# Tuning a nanobody against ribosomal protein uS5

An aspartate sits on a strand of uS5, next to a leucine and close to a helix lined with small and hydrophobic side chains. That is the site considered here, on small ribosomal subunit protein uS5 from Bacteroides thetaiotaomicron. All structures and binding effects below are a prediction model's estimates, and none has been measured.

Target: MAGVNNRVKVTNDIELKDRLVAINRVTKVTKGGRTFSFSAIVVVGNEEGIIGWGLGKAGEVTAAIAKGVESAKKNLVKVPVLKGTVPHEQSAKFGGAEVFIKPASHGTGVVAGGAMRAVLESVGITDVLAKSKGSSNPHNLVKATIEALSEMRDARMIAQNRGISVEKVFRG

Starting nanobody: EVQLVESGGGLVQAGGSLRLSCVASGITIGKHYMAWYRQPPGNERDWVATIFSSSTVSADSVKGRFTVSRDNAKNTLYLQMNSLEPEDTATYYCWDAKNKIWGQGTLVTVSS

The two are predicted to dock like this:
């Protein structure tokens, strides 16, 4: 069942580490003319299957990052991570971006472009093959990557749903 | 109270390198978002680089030449500046975003 709600609230002391995905200067049109601000896209994760992303805007770079981190903490989800990799291949689209994620054996490392890599490392994946095509917009890539991870199912979930052993799921 | 003290500035030839230090007291820098700014003579303060918990980011004008880092044991923020150009001449400031505290600054002069 793709789309099962996997949201997590920050309760107790979940230890989250933050990563910046992108920082951009943006122009705002106000009644006084044009002004500049900064937009930061950040991810936070516990390296144990919890991941969130956020967007922060401020007139100063460091403040934009801090706001993005606080936003990401309100947008946490739990996704399957199995022995440092993902349970199966998955693709997803958001906007013009399409991402493709494949399991990889121990020792492969995280093979991904920057925006996808930030997500995958934050969630605790140590071995994975990931590619993207279409849009290279970091916002789209982050959302598509999290969507792909959210659509994945743990082998234990699949085995329970079908009444078969976990070993049979891995073989088939 | 919270204090930030920069050092390491001086006169350097174009193409040279310099490492700035910012010693902090009254805070634990590993838990704070910290930044370097610079103010060229006669101009406004300009952002250089930010360090946060597990990542850094730098302005496009210094990307690849400047590296921000910290040593939590010494409670010190660093800015390694390589391939310096006359346009890098400025007073460099350390900034703590949480407390909104500036250091006193350290002057860097790059001669041609």
């Amino acid at each position: 069942m793709a789309g099962v709600n996997n949201r997590v609230k920050v309760t107790n002391d979940i230890e989250l580490k933050d990563r910046l995905v992108a920082i951009n200067r943006v122009t705002k049109v106000t009644k006084g003319g044009r002004t500049f601000s900064f937009s930061a896209i950040v991810v936070v994760g516990n390296e144990e299957g919890i991941i969130g992303w956020g967007l922060g805007k401020a007139g100063e770079v460091t403040a934009a990052i801090a706001k993005g981190v606080e936003s990401a903490k309100k947008n946490l989800v739990k996704v399957p991570v199995l022995k440092g990799t993902v349970p199966h291949e998955q693709s997803a689209k958001f906007g013009g971006a399409e991402v493709f994620i494949k399991p990889a054996s121990h020792g492969t490392g995280v093979v991904a472009g920057g925006a996808m890599r930030a997500v995958l490392e934050s969630v605790g994946i140590t071995d994975v093959l990931a590619k993207s095509k279409g849009s290279s917009n970091p916002h789209n890539l982050v959302k598509a990557t999290i969507e792909a991870l959210s659509e994945m199912r743990d082998a234990r979930m699949i085995a329970q749903n079908r009444g078969i052993s976990v070993e049979k799921v891995f073989r088939g | 109270e919270v204090q930030l003290v920069e050092s390491g500035g001086g006169l350097v030839q174009a193409g040279g390198s310099l490492r700035l230090s910012c010693v902090a007291s009254g805070i634990t820098i590993g838990k704070h978002y910290m930044a370097w700014y610079r103010q060229p003579p006669g101009n406004e303060r300009d952002w250089v680089a930010t360090i946060f918990s597990s990542s850094t980011v730098s302005a496009d004008s210094v990307k690849g030449r400047f590296t921000v880092s910290r040593d939590n044991a010494k409670n010190t923020l660093y800015l390694q500046m390589n391939s310096l150009e006359p346009e890098d001449t400025a007073t460099y400031y350390c900034w703590d975003a949480k407390n909104k505290i500036w250091g006193q600054g350290t002057l860097v002069t790059v001669s041609s």

Numbering is sequential along each chain, with no antibody numbering scheme. The aspartate is the target's D18, and it accepts hydrogen bonds from the binder's Y33 in CDR1 and from S53 and S54 in CDR2. Binder F52 and V57 lie against target L20, while binder Y33, W47, T50 and A97 meet the target helix between V61 and V69. Framework Y37 hydrogen-bonds to target E60, in the loop just before that helix. The starting design is the initial running best.

## Trial 1: S53D, S54N and V57A

After S53D, S54N and V57A in CDR2, the binder is predicted to hold the target about as tightly as the running best does. D53 hydrogen-bonds to the backbone of target D18 but brings like charges together. N54 loses the serine's bond to D18 and only grazes target K17, while A57 still reaches target L20. Gains and losses may cancel, and the substitutions are not kept.

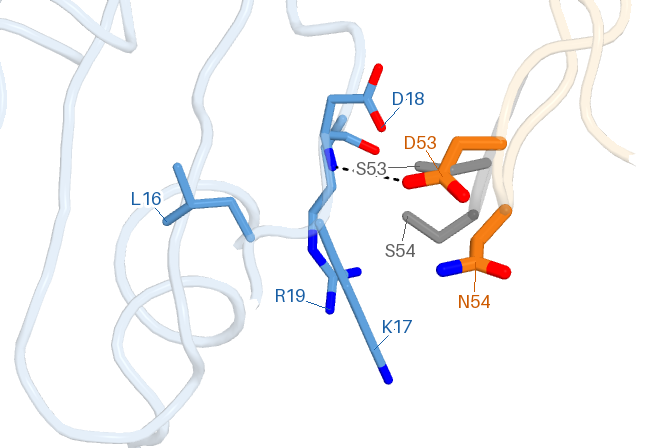
S53D and S54N near target K17, D18 and R19, with old side chains in gray, new ones in orange and target residues in blue. Throughout, dashed lines are the polar contacts of just the one model drawn; the discussion ignores those that don't recur across predictions.

## Trial 2: S53K

In the model, S53K renders the binder much less sticky toward the target. S53 bonds to target D18 through both backbone and side chain, whereas the lysine variant cannot be placed reliably. A positive charge beside an aspartate looks attractive on paper, but a long, flexible lysine may be unable to replace the serine's short-range bond. S53 stays.

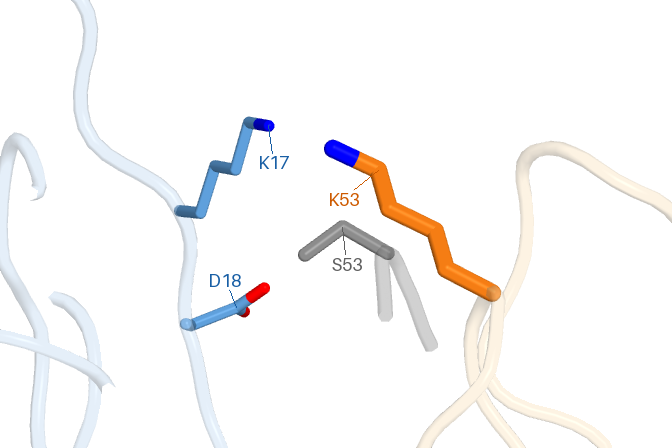
S53K beside target K17 and D18.

## Trial 3: Y33H

It would seem that Y33H in CDR1 leaves predicted affinity lower. The tyrosine spans the site, hydrogen-bonding to target D18 while resting against I65, A66 and V69 on the helix. Histidine gives no dependable complex to inspect, but it is plausibly too short and too polar to do both jobs. Y33 stays.

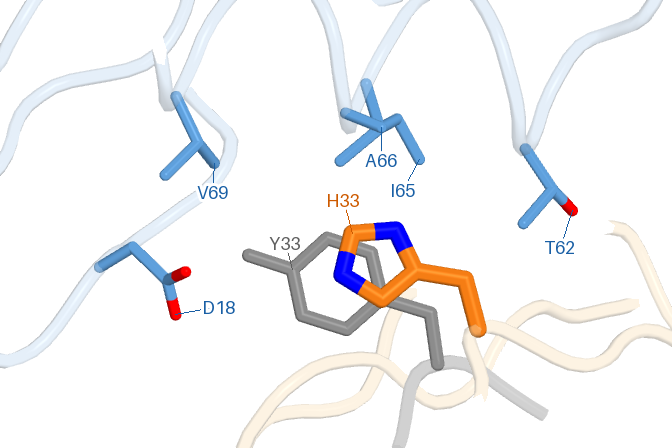
Y33H among target D18, T62, I65, A66 and V69.

## Trial 4: A35H, T50N and S53T

Introduced together, A35H in CDR1 and T50N and S53T in CDR2 are a large setback for predicted binding. Beforehand, A35 just brushes target T62, T50 hydrogen-bonds to it, and S53 engages target D18. The variant's placement is uncertain. Larger polar groups could crowd T62, but no single substitution can be blamed, and all are dropped.

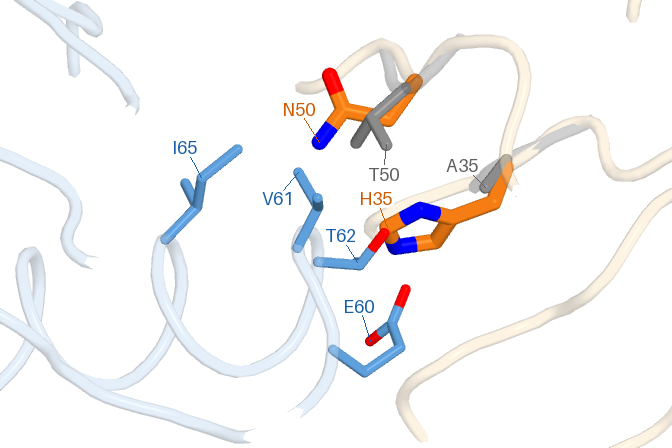
T50N and A35H near target E60, V61, T62 and I65, with the variant overlaid on the earlier design's pose.

## Trial 5: I29V

With I29V in CDR1, the modelled grip on the target is about the same as that of the running best. Neither side chain makes lasting contact with the target, so removing a methyl group here presumably matters little. The starting design remains the running best.

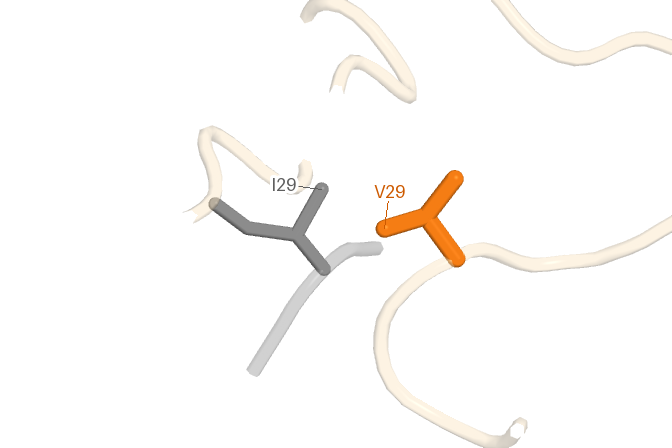
I29V, with no target residue close enough to be drawn.

## Trial 6: F52L

F52L in CDR2 makes the binder neither noticeably more nor less sticky in the prediction. Phenylalanine touches target D18, R19, L20 and I65, and the smaller leucine retains D18 and I65. This suggests that an aromatic ring is dispensable here, but the substitution offers no advantage and is not kept.

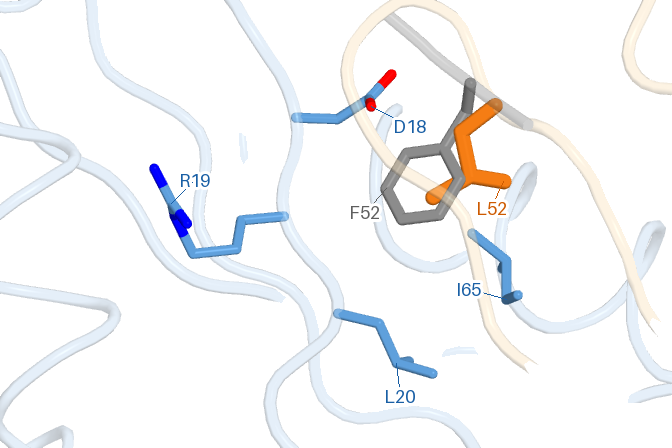
F52L against target D18, R19, L20 and I65.

## Trial 7: F52Y, S53V and S55Q

F52Y, S53V and S55Q, all in CDR2, appear to lower computed affinity. In the running best, F52 lies between the target's strand and I65, S53 bonds to target D18, and S55 skims the same strand. The model finds no convincing arrangement for the variant. Adding a hydroxyl near hydrophobic residues could be costly, though the effects cannot be separated. None is carried forward.

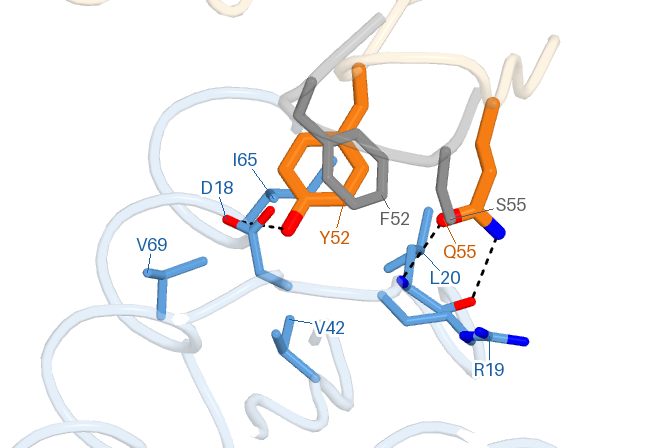
F52Y and S55Q near target D18, R19, L20, V42, I65 and V69.

## Trial 8: F52M, S53I and S58Y

Together, F52M, S53I and S58Y in CDR2 are a large improvement for predicted binding. M52 keeps the ring's contacts with target D18, R19 and I65, though not L20. I53 gives up the serine's side-chain bond to D18 but preserves the backbone one. Y58, like the serine before it, has no consistent target contact. Elsewhere, binder Y33 settles against D18, and W95 in CDR3 gains a hydrogen bond to target E60.

Flexible methionine may let the binder seat better, but the contacts do not fully explain so large a gain, and the credit belongs to the set. This variant becomes the running best.

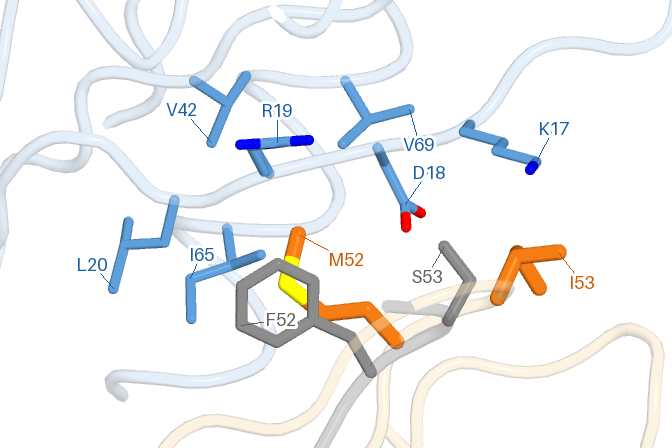
F52M and S53I near target K17, D18, R19, L20, V42, I65 and V69.

## Trial 9: V57W

After V57W in CDR2, the binder is expected to hold on far more loosely than the running best does. Valine touches target L20, and tryptophan reaches R19 as well, but binder S54 loses its hydrogen bonds to target D18. The bulky ring probably nudges the loop out of position, which would also fit the apparent tolerance of alanine here in trial 1. V57 stays.

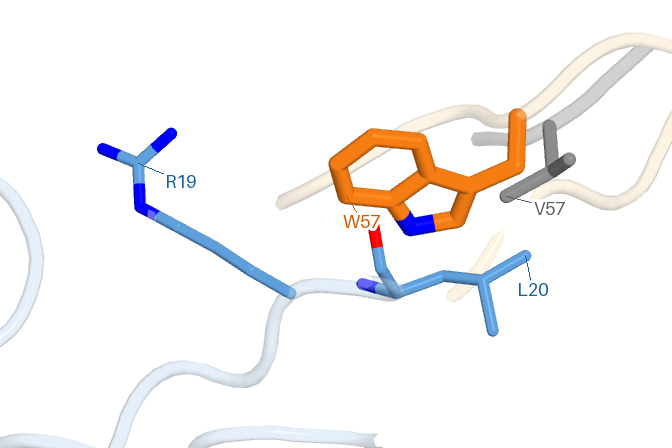
V57W beside target R19 and L20.

## Trial 10: A97E

A97E in CDR3 renders the modelled binder stickier toward the target. Alanine touches only target T62, while glutamate extends along the helix to A63 and A66. Binder Y37 gains a hydrogen bond to T62, W95 moves against T62, and I53 closes on target D18.

There are costs: E97 sits near the like charge of target E60, W95 loses its hold on E60, and Y33 leaves target A66. The broader coverage of the helix presumably outweighs them, and A97E joins the running best.

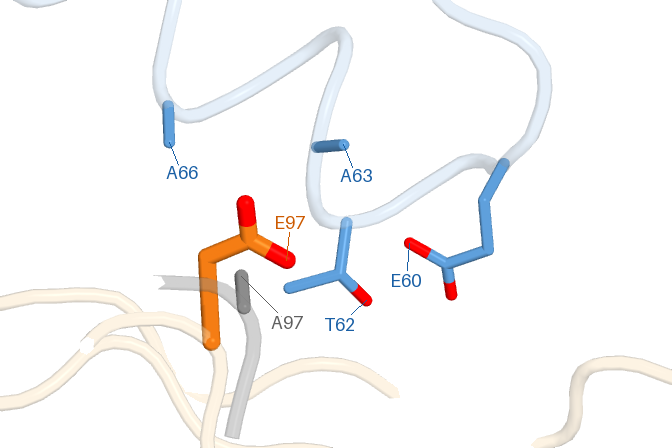
A97E near target E60, T62, A63 and A66.

## Trial 11: T50I

It would seem that T50I in CDR2 leaves predicted affinity higher. Threonine hydrogen-bonds to target T62 and touches I65. Isoleucine forfeits that bond but contacts V61 as well as T62 and I65, a largely nonpolar patch that plausibly suits it.

In the framework, binder D46 forms a salt bridge with target R25, and W47 reaches target I23. Binder Y33 also regains target A66. Against that, binder A35 loses touch with T62, Y37 loses its bond to T62, and S54 loses its bond to the target's D18 backbone. T50I is carried forward.

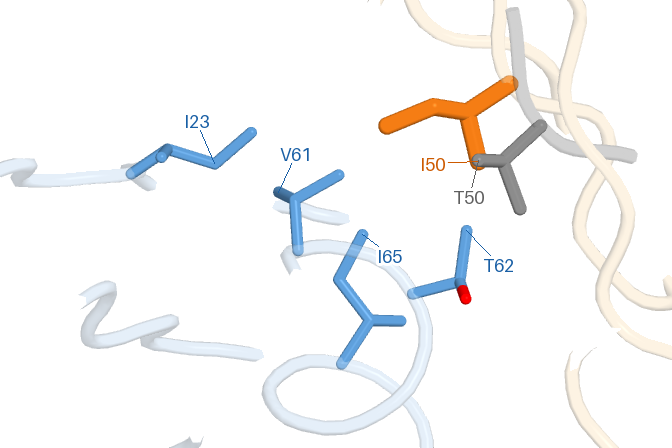
T50I near target I23, V61, T62 and I65.

## Trial 12: M52F

Introduced into the running best, M52F is a major setback for computed binding. Methionine now touches target D18, R19, L20 and I65, and restoring phenylalanine leaves the complex poorly defined. The same ring makes those very contacts in the starting design, so context evidently matters. With isoleucines now at binder positions 50 and 53, there may no longer be room for it. M52 stays.

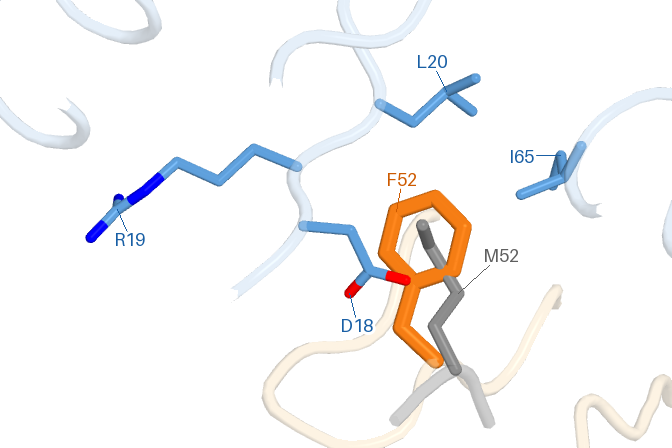
M52F beside target D18, R19, L20 and I65.

## Trial 13: M52F, I53Y and W95G

With M52F and I53Y in CDR2 and W95G in CDR3, the predicted hold is far looser than that of the running best. No trustworthy pose emerges. I53 normally sits against target D18, and W95 hydrogen-bonds to target E60 and T62, which a glycine cannot do with a side chain. Since M52F alone is already very damaging, this says little about the other substitutions. All are discarded.

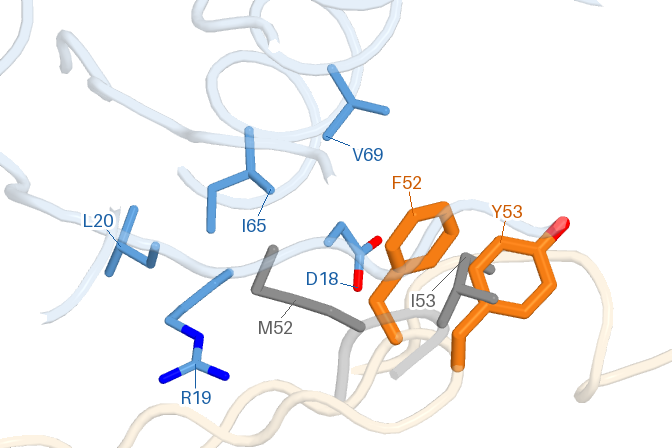
M52F and I53Y near target D18, R19, L20, I65 and V69, with the variant overlaid on the earlier design's pose.

## Trial 14: I50F, S54G and S55H

In the prediction, I50F, S54G and S55H in CDR2 make the binder much less sticky. Before the change, I50 fits against the target helix, S54 touches target K17, and both serines hydrogen-bond to target D18. The variant cannot be positioned with confidence. Crowding at the helix or a disturbed loop could be responsible, and the running best is unchanged.

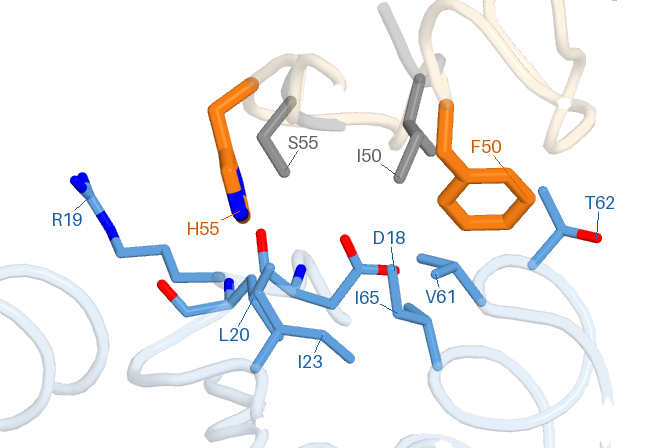
I50F and S55H near target D18, R19, L20, I23, V61, T62 and I65.

## Trial 15: I50L

I50L appears to leave modelled affinity lower. Leucine keeps target T62 and I65 but misses V61. The salt bridge between binder D46 and target R25 disappears, as do the contacts of binder W47 with target I23 and F38. Added hydrogen bonds from binder Y37 to T62 and from S54 to target D18 evidently do not compensate. These side chains are isomers, so shape is the likely cause, and I50 stays.

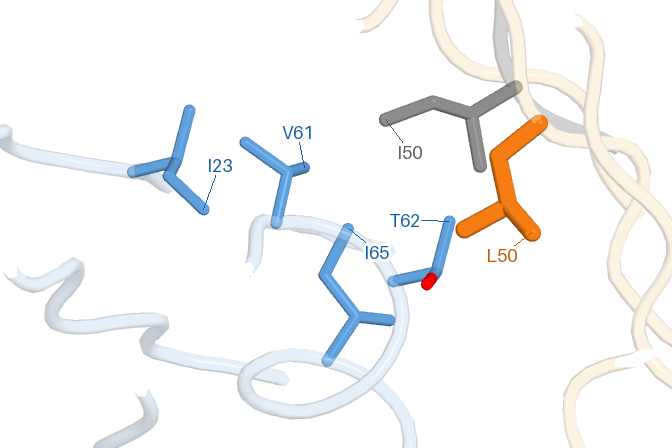
I50L near target I23, V61, T62 and I65.

## The final design and what the target wants

The best design overall comes from trial 11 and carries T50I, F52M, S53I, S58Y and A97E. It is predicted to bind far better than the start, with a confidently modelled interface.

Final nanobody: EVQLVESGGGLVQAGGSLRLSCVASGITIGKHYMAWYRQPPGNERDWVAIIMISSTVYADSVKGRFTVSRDNAKNTLYLQMNSLEPEDTATYYCWDEKNKIWGQGTLVTVSS

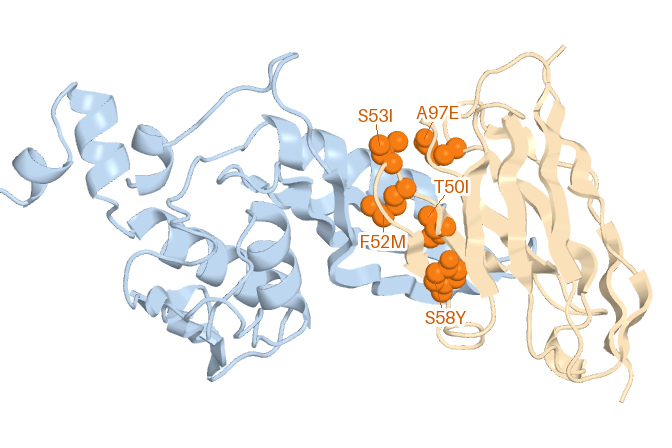
The final complex, with the target in pale blue, the binder in pale orange and the side chains that differ from the start as orange spheres.

On the strand side, the predictions favor surrounding target D18 with hydrogen bonds from binder Y33 and the CDR2 residues at 53 to 55, often through the backbone. Tyrosine suits position 33, where it also reaches the helix. In the final context, flexible methionine is preferred at 52, between target L20 and I65, and a small side chain suits 57.

On the helix side, they favor isoleucine at binder position 50 against target V61, T62 and I65, and glutamate over alanine at 97. Binder Y37 and W95 supply hydrogen bonds around target E60 and T62, while W47 and D46 extend the interface to target I23, F38 and R25, although none of these binder positions is tested alone.

The predictions argue against histidine at 33, lysine at 53, tryptophan at 57, leucine in place of isoleucine at 50, and phenylalanine at 52 once the other substitutions are in place. Overall, they favor a close fit to the strand and helix over extra bulk or charge pairing alone.